Target, a DUF5318 domain-containing protein from an unclassified Corynebacterium: MATFSTPVSHMLQRAQALRGLKAGTRRQEELCDASFLLSTAAQFHGTQAGRTCPVCASDELKEVLWVHGEELGRASNTARTHEEILRMADAGAHFEVHTVEVCPACRWNHILVARSVGPDEKPK

Starting design, a 66-residue minibinder: QNRREKLLKRAKRLKIKLRKKGIDSSKYMKELNFLEEQLRKVGENDYKKLDEIEQLLVDIYERVFQ

Predicted starting complex, target first:
């Protein structure tokens, strides 16, 4: 039994970044900076986004559920399935889950939604 | 001897372990083949990329053999 926080949308920040790129006030290398770790995880463990990359128009854009947290140990900074996330929370971990879009072609990446997750906590 | 060679050996051993377990998942095998190619190209002083490749190998091991 897992408890998810109310989602926090990052779509406004995403739109602002893309407008900055188009206007020349943000550099492509500043925004297209997905690490090798994130890019590789997206390539092999991501799902098809069903839309093109907003920077390079590649049809390879992926979405990943990226997990981060001290309680995850070595599982921190990995791409996980929803089912794996539920199992981690049921095992007692508290952590962050970010839905991240990643383009393996140009290394564009951005958080779409952030949530915290943990085991179902009993009332007092 | 060097870190690159050690990581290549880890990837190769992991591929053997996948085959022994009877896992025909082409996803993990494709990822390991990709990481081997990256290791053949990476400079020995590219510590960040070597660290990231190592983490990806550990993640595969833990997902499959936990």
């Amino acid at each position: 039994m897992a408890t998810f926080s109310t989602p926090v949308s990052h779509m406004l920040q995403r739109a602002q970044a893309l407008r900055g790129l188009k206007a020349g006030t943000r550099r492509q290398e500043e925004l297209c900076d997905a690490s090798f770790l994130l890019s590789t995880a997206a390539q092999f463990h991501g799902t098809q986004a069903g839309r093109t990359c907003p920077v390079c128009a590649s049809d390879e854009l992926k979405e990943v559920l990226w997990v981060h947290g001290e309680e995850l140990g070595r599982a921190s900074n990995t791409a996980r399935t929803h089912e794996e996330i539920l199992r981690m929370a049921d095992a007692g971990a508290h952590f962050e889950v970010h839905t991240v879009e990643v383009c393996p072609a140009c290394r564009w990446n951005h958080i779409l939604v952030a949530r915290s997750v943990g085991p179902d906590e009993k009332p007092k | 001897q060097n870190r690159r060679e050690k990581l290549l050996k880890r990837a190769k051993r992991l591929k053997i372990k996948l085959r022994k377990k009877g896992i025909d998942s082409s996803k993990y095998m494709k990822e390991l083949n990709f990481l081997e190619e990256q290791l053949r190209k990476v400079g020995e002083n590219d510590y960040k990329k070597l660290d990231e490749i190592e983490q990806l190998l550990v993640d595969i091991y833990e997902r499959v053999f936990q």

The target site has a largely hydrophobic helical patch (Phe36, Leu37, Thr40, Phe44, His45) and a more polar stretch running from Arg74 through a short strand to Glu84. The binder meets it with helices 2 and 3. All structures and outcomes here are predictions, with no measured affinities behind them. Each mutant is built from and compared with the current lead, initially the starting design.

What happens with binder Phe34→Leu in helix 2, plus Glu62→Leu and Arg63→Gln in helix 3?

Result: The mutant scores far below the starting design and has no reliable pose. Originally, Phe34 lies against target Phe36, Thr40 and Phe44, while Glu62 and Arg63 form salt bridges with target Arg74 and Glu84. An aromatic ring and both charges go together, so their effects cannot be separated.

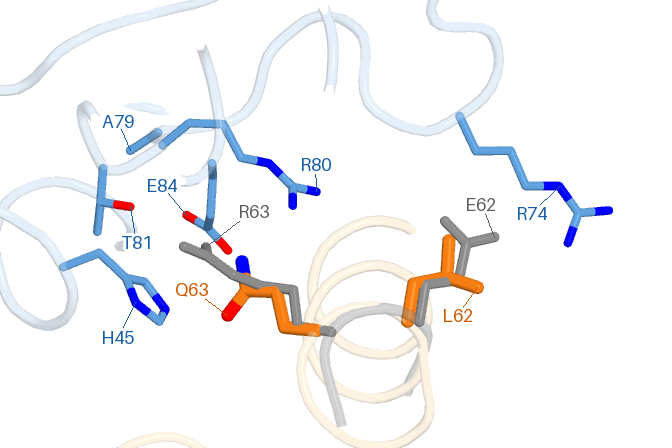
Arg63→Gln and Glu62→Leu laid onto the earlier pose near target Arg74, Arg80 and Glu84, with old side chains gray, new ones orange and target residues blue. Dashes in these pictures mark polar contacts in a single prediction; only those that persist from model to model count as bonds in the text.

How does binder Gln38→Trp, in helix 2, fare?

Result: Predicted affinity decreases. Tryptophan touches target Phe36 just as glutamine does, while binder Lys27 loses contact with target His45. The bulky ring finds no new partner and may shift the binder.

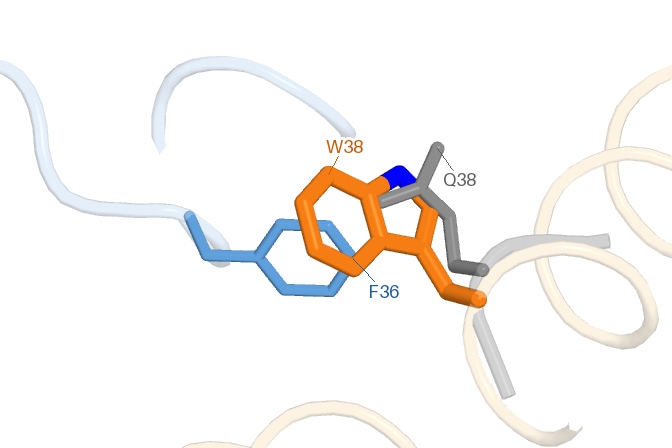
Gln38→Trp beside target Phe36.

What about Lys49→Phe with Arg63→Phe, both in binder helix 3?

Result: The pair is computed to be highly unfavorable, and no dependable complex emerges. A ring might suit Lys49's neighbor, target Phe36, but at position 63 it cannot reproduce arginine's polar bonds.

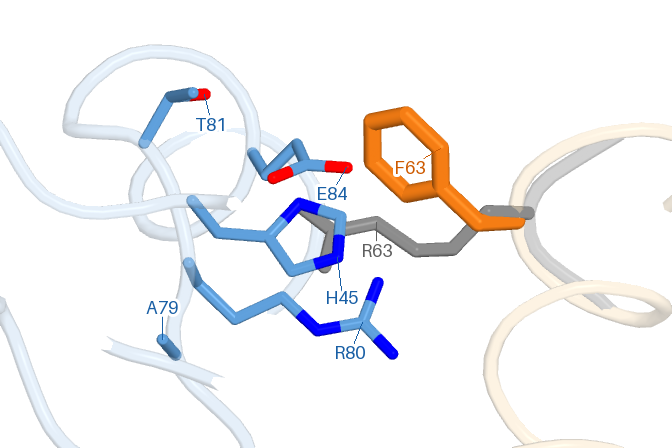
Arg63→Phe laid onto the earlier pose near target Ala79, Arg80 and Glu84.

What does binder Arg63→Leu do alone?

Result: Predicted affinity decreases sharply, and the binder's placement becomes uncertain. Besides pairing with target Glu84, Arg63 hydrogen-bonds to the backbone of target Ala79. Leucine can do neither, which probably outweighs any relief from removing a positive charge near target Arg80.

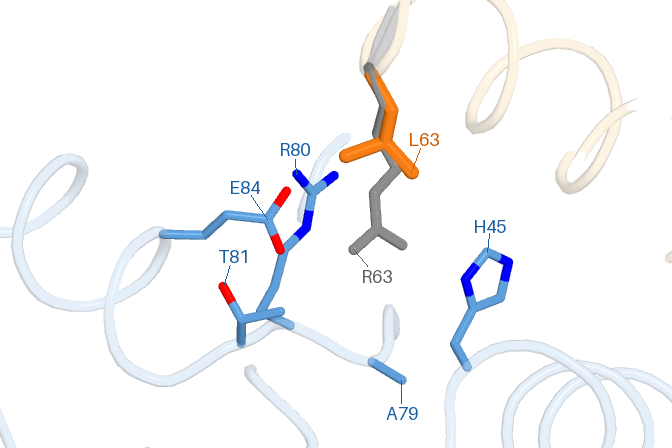
Arg63→Leu laid onto the earlier pose near target Ala79, Arg80 and Glu84.

How do binder Phe34→Asn and Ile53→Gln, one in each contacting helix, compare?

Result: This mutant scores far below the current lead, with no trustworthy pose. Both original side chains rest against target Phe36, and polar amides are likely poor replacements on that greasy surface.

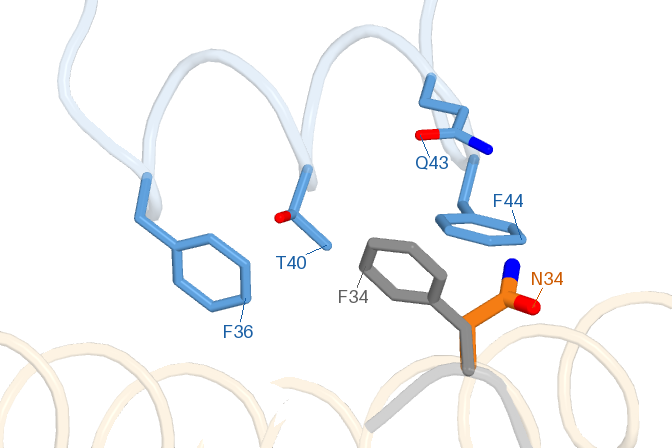
Phe34→Asn laid onto the earlier pose near target Phe36, Thr40 and Phe44.

What follows from binder Phe34→Asp, Lys49→Ser and Ile53→Met?

Result: Again there is a large decrease in predicted affinity and no settled pose. All three positions originally touch target Phe36. Methionine stays hydrophobic, but serine is short and aspartate brings charge to a nonpolar patch, so either could plausibly contribute.

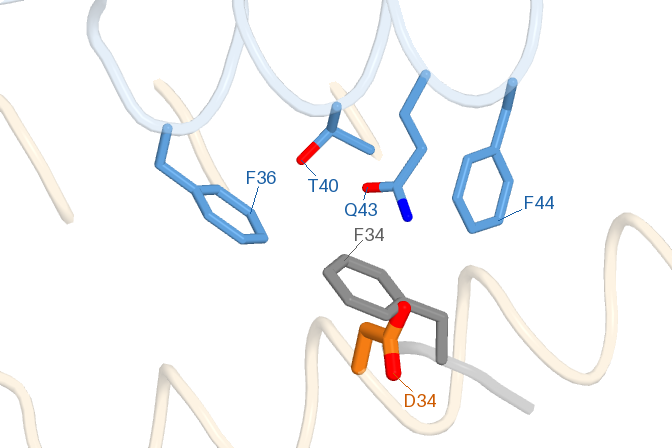
Phe34→Asp with target Phe36, Thr40 and Phe44.

What is the effect of reversing a charge in binder helix 3 with Glu52→Arg?

Result: The substitution is computed to be strongly unfavorable, leaving the pose unresolved. Glu52 lies against target Phe36 and Leu37 without a salt bridge to the target. Arginine's length or charge may fit poorly, but the contacts do not establish why.

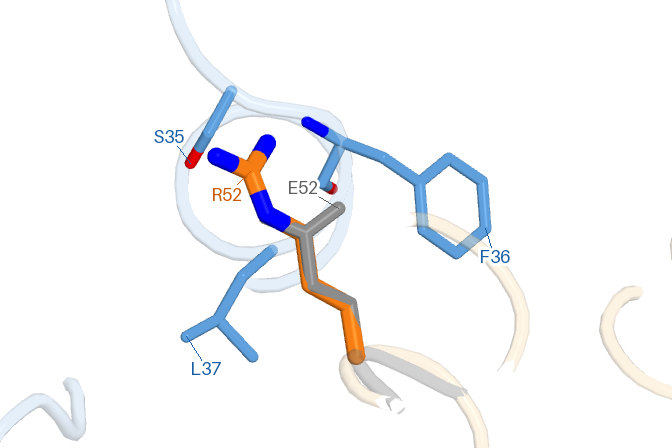
Glu52→Arg laid onto the earlier pose near target Ser35, Phe36 and Leu37.

And binder Glu52→Gln with Gln55→Asn, one helical turn apart?

Result: The mutant scores below the current lead. Gln52 keeps the contacts with target Phe36 and Leu37. Asn55, however, loses glutamine's contact with target Leu37 and its hydrogen bond to the target Ser76 backbone, probably because it is one carbon shorter. Binder Lys27 also leaves target His45.

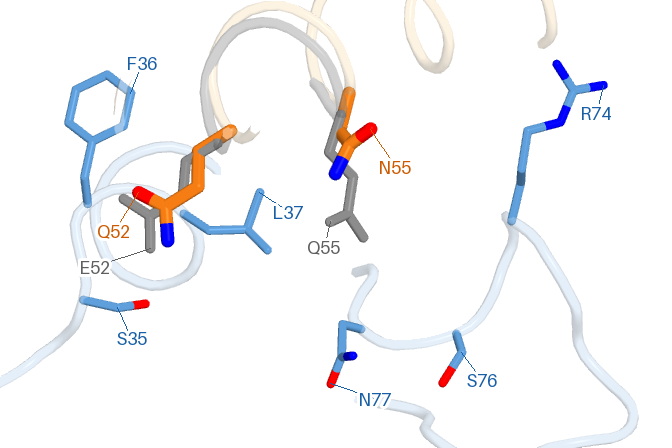
Glu52→Gln and Gln55→Asn near target Phe36, Leu37 and Ser76.

How does the binder respond to Phe34→Trp, Glu52→Ala and Ile53→Glu?

Result: Predicted affinity decreases steeply, and no credible pose is found. Around target Phe36, these substitutions enlarge a ring, shorten a side chain and replace a hydrophobic group with a charge. Any of them could disturb the fit.

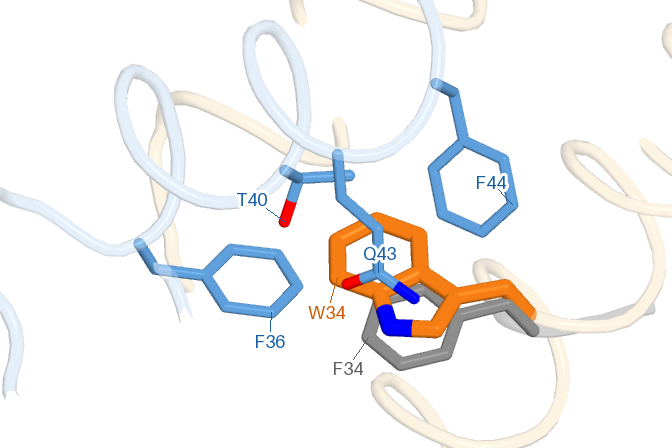
Phe34→Trp laid onto the earlier pose near target Phe36, Thr40 and Phe44.

What if binder Phe34→Trp accompanies Arg63→Leu?

Result: The combination scores far below the current lead and cannot be placed with confidence. Leu63 does this on its own, so we learn little about how tryptophan suits the target's aromatic patch.

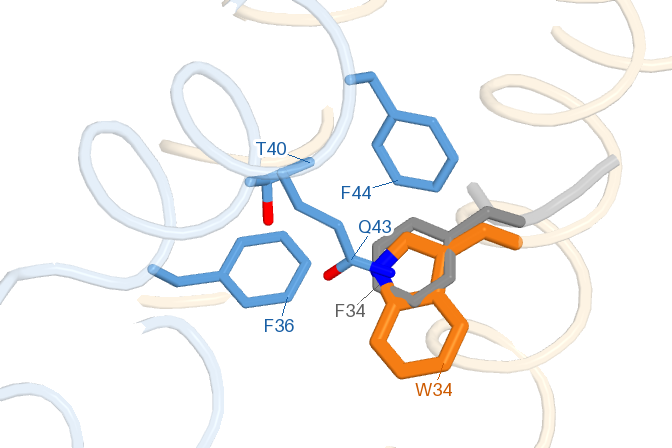
Phe34→Trp with target Phe36, Thr40 and Phe44.

What comes of Tyr28→Ser and Leu35→Met in binder helix 2, together with Arg63→Val?

Result: The set is computed to be very unfavorable, with no reliable binding geometry. Tyr28 originally touches target His45, and Leu35 touches target Phe36. Changes there may matter, but valine, like leucine, lacks Arg63's polar bonds, which could be enough.

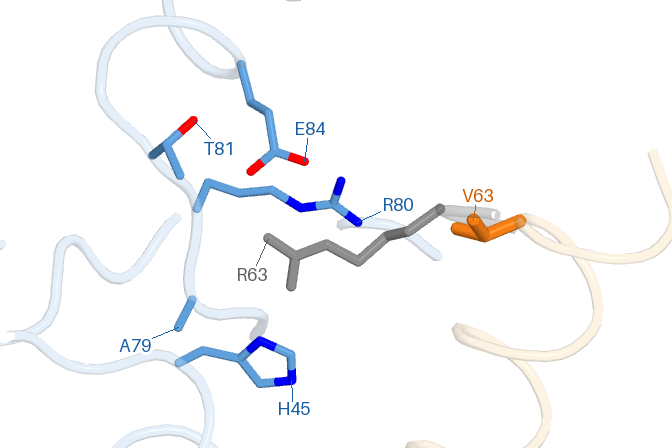
Arg63→Val laid onto the earlier pose near target Ala79, Arg80 and Glu84.

How do the charge-preserving substitutions Lys49→Arg and Glu62→Asp in binder helix 3 perform?

Result: Predicted affinity increases, and this mutant becomes the current lead. Arg49 still touches target Phe36, and Asp62 retains the salt bridge to target Arg74. New contacts appear between binder Lys30 and target Phe44, and between binder Val58 and target Arg74. The shorter acid may draw the surfaces closer, though neither substitution is tested alone.

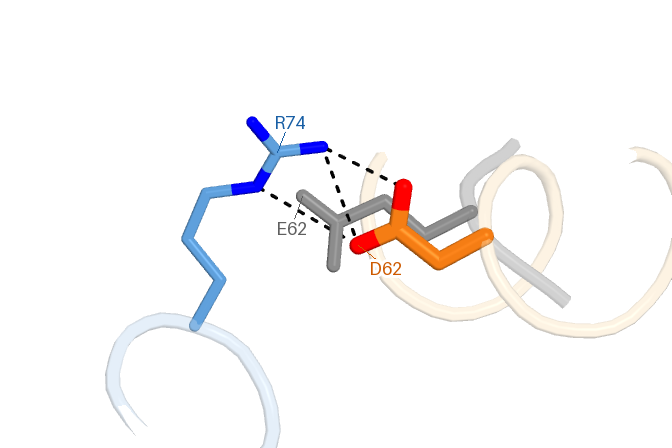
Glu62→Asp beside target Arg74.

With Arg49 and Asp62 in place, what does binder Arg63→Glu do?

Result: It scores far below the current lead, and the pose becomes unreliable. An acid might seem suited to target Arg80, which Arg63 now touches. But glutamate cannot donate the hydrogen bond to target Ala79 and would likely repel target Glu84.

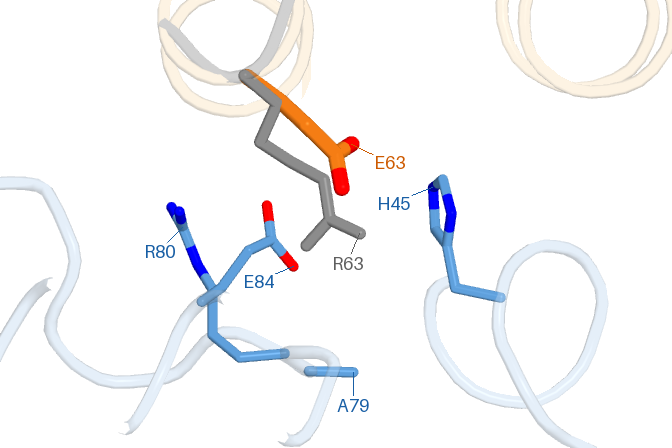
Arg63→Glu laid onto the earlier pose near target Ala79, Arg80 and Glu84.

What about Lys27→Pro in binder helix 2?

Result: The substitution is computed to be favorable and is carried forward. Lys27 only grazes target Phe44 and His45, whereas proline sits against His45. Proline often disrupts helices, but near the start of one its compact, rigid ring may be accommodated.

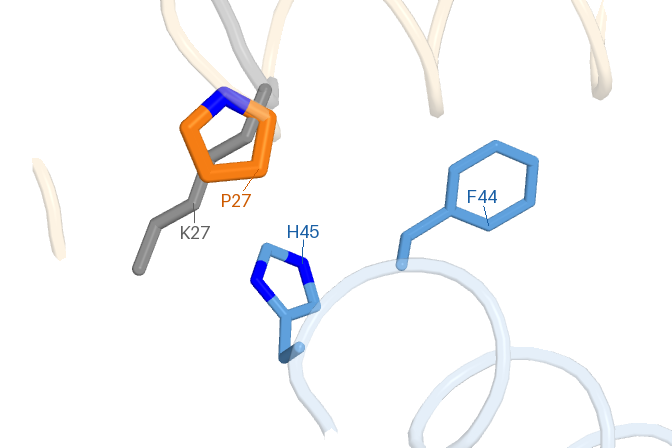
Lys27→Pro beside target Phe44 and His45.

How does the binder fare with Arg49→Lys and Gln55→Asn in helix 3?

Result: Predicted affinity decreases greatly. Lys49 keeps the contact with target Phe36, but Asn55 hardly reaches target Leu37, which Gln55 lies against. Short reach is again a plausible cause, although this small contact change does not fully explain so large a drop.

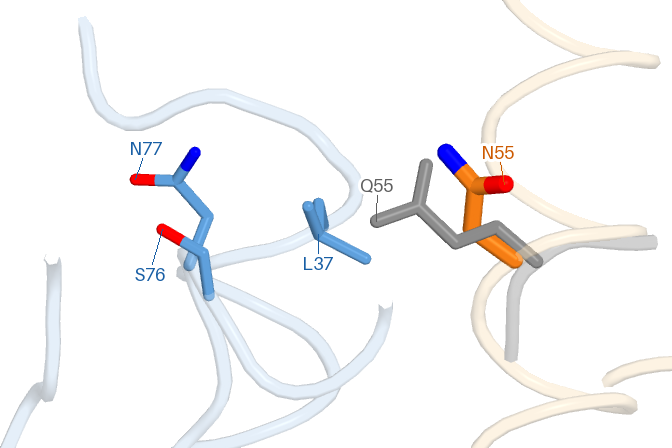
Gln55→Asn near target Leu37, Ser76 and Asn77.

What happens with binder Glu31→Leu in helix 2, plus Arg49→Lys and Gln55→His?

Result: The mutant scores above the current lead and replaces it. His55 touches target Leu37 and Thr78 and hydrogen-bonds to the backbone of target Ser76 and Asn77. Leu31 gives up glutamate's contact with target Thr40 and hydrogen bond to target His45, and lies against the Phe44 and His45 rings. Lys49 stays on target Phe36, while binder Pro27 loses its His45 contact. His55 and Leu31 both look well matched to their surroundings, but the gain belongs to the set.

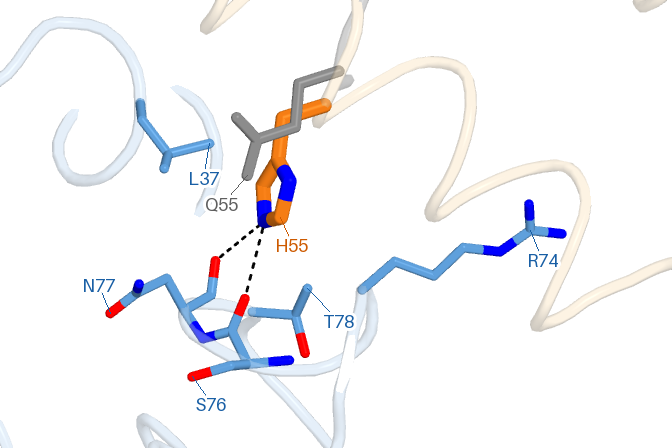
Gln55→His near target Leu37, Ser76, Asn77 and Thr78.

What is the effect of binder Leu31→Ile with Asp62→Val?

Result: The pair is computed to be unfavorable. Ile31 keeps the contacts with target Phe44 and His45, whereas Val62 loses the salt bridge to target Arg74 and finds no lasting partner. The missing charge is the likelier cause, though both new residues are also beta-branched and less suited to helices.

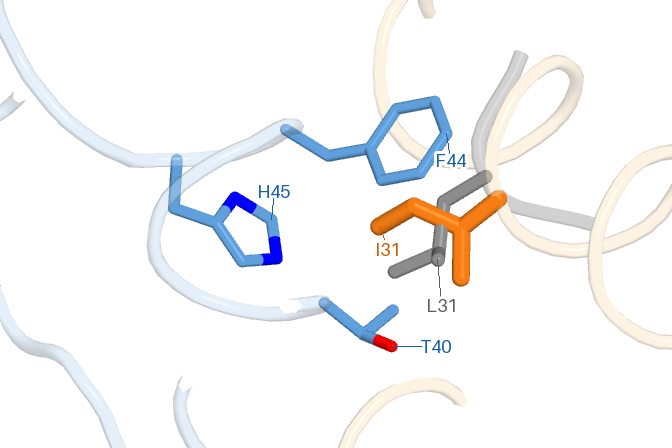
Leu31→Ile beside target Thr40, Phe44 and His45.

The best design overall carries Lys27→Pro, Glu31→Leu, Gln55→His and Glu62→Asp, with position 49 back to lysine. It scores far above the start, and its interface is predicted with confidence.

Final design: QNRREKLLKRAKRLKIKLRKKGIDSSPYMKLLNFLEEQLRKVGENDYKKLDEIEHLLVDIYDRVFQ

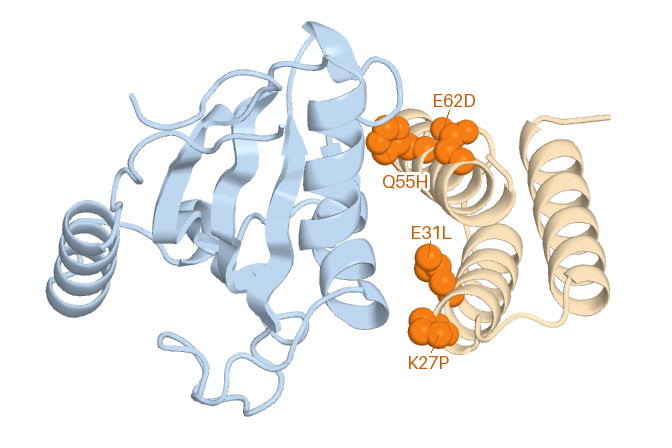
The final complex, with the target pale blue, the binder pale orange and side chains that differ from the start as orange spheres.

On the target's helical patch, the predictions favor nonpolar packing: binder Phe34, Leu35, Ile53 and Leu56 across target Phe36, Leu37 and Thr40, with Leu31 and Tyr28 toward the Phe44 and His45 end. Every mutant replacing Phe34 scores far lower, although none changes it alone.

Along the target's polar stretch, they favor specific partners. These are a side chain at binder position 55 that reaches target Leu37 and the nearby backbone, as histidine does, an acid at 62 for target Arg74, and arginine at 63 for target Ala79 and Glu84. Binder Asp59 also pairs with target Arg80 in the final model.

The same predictions argue against replacing binder Arg63, or introducing arginine at 52 or tryptophan at 38. With less certainty, since these come only in combinations, they disfavor asparagine at 55, an uncharged residue at 62, and polar residues at 34 and 53.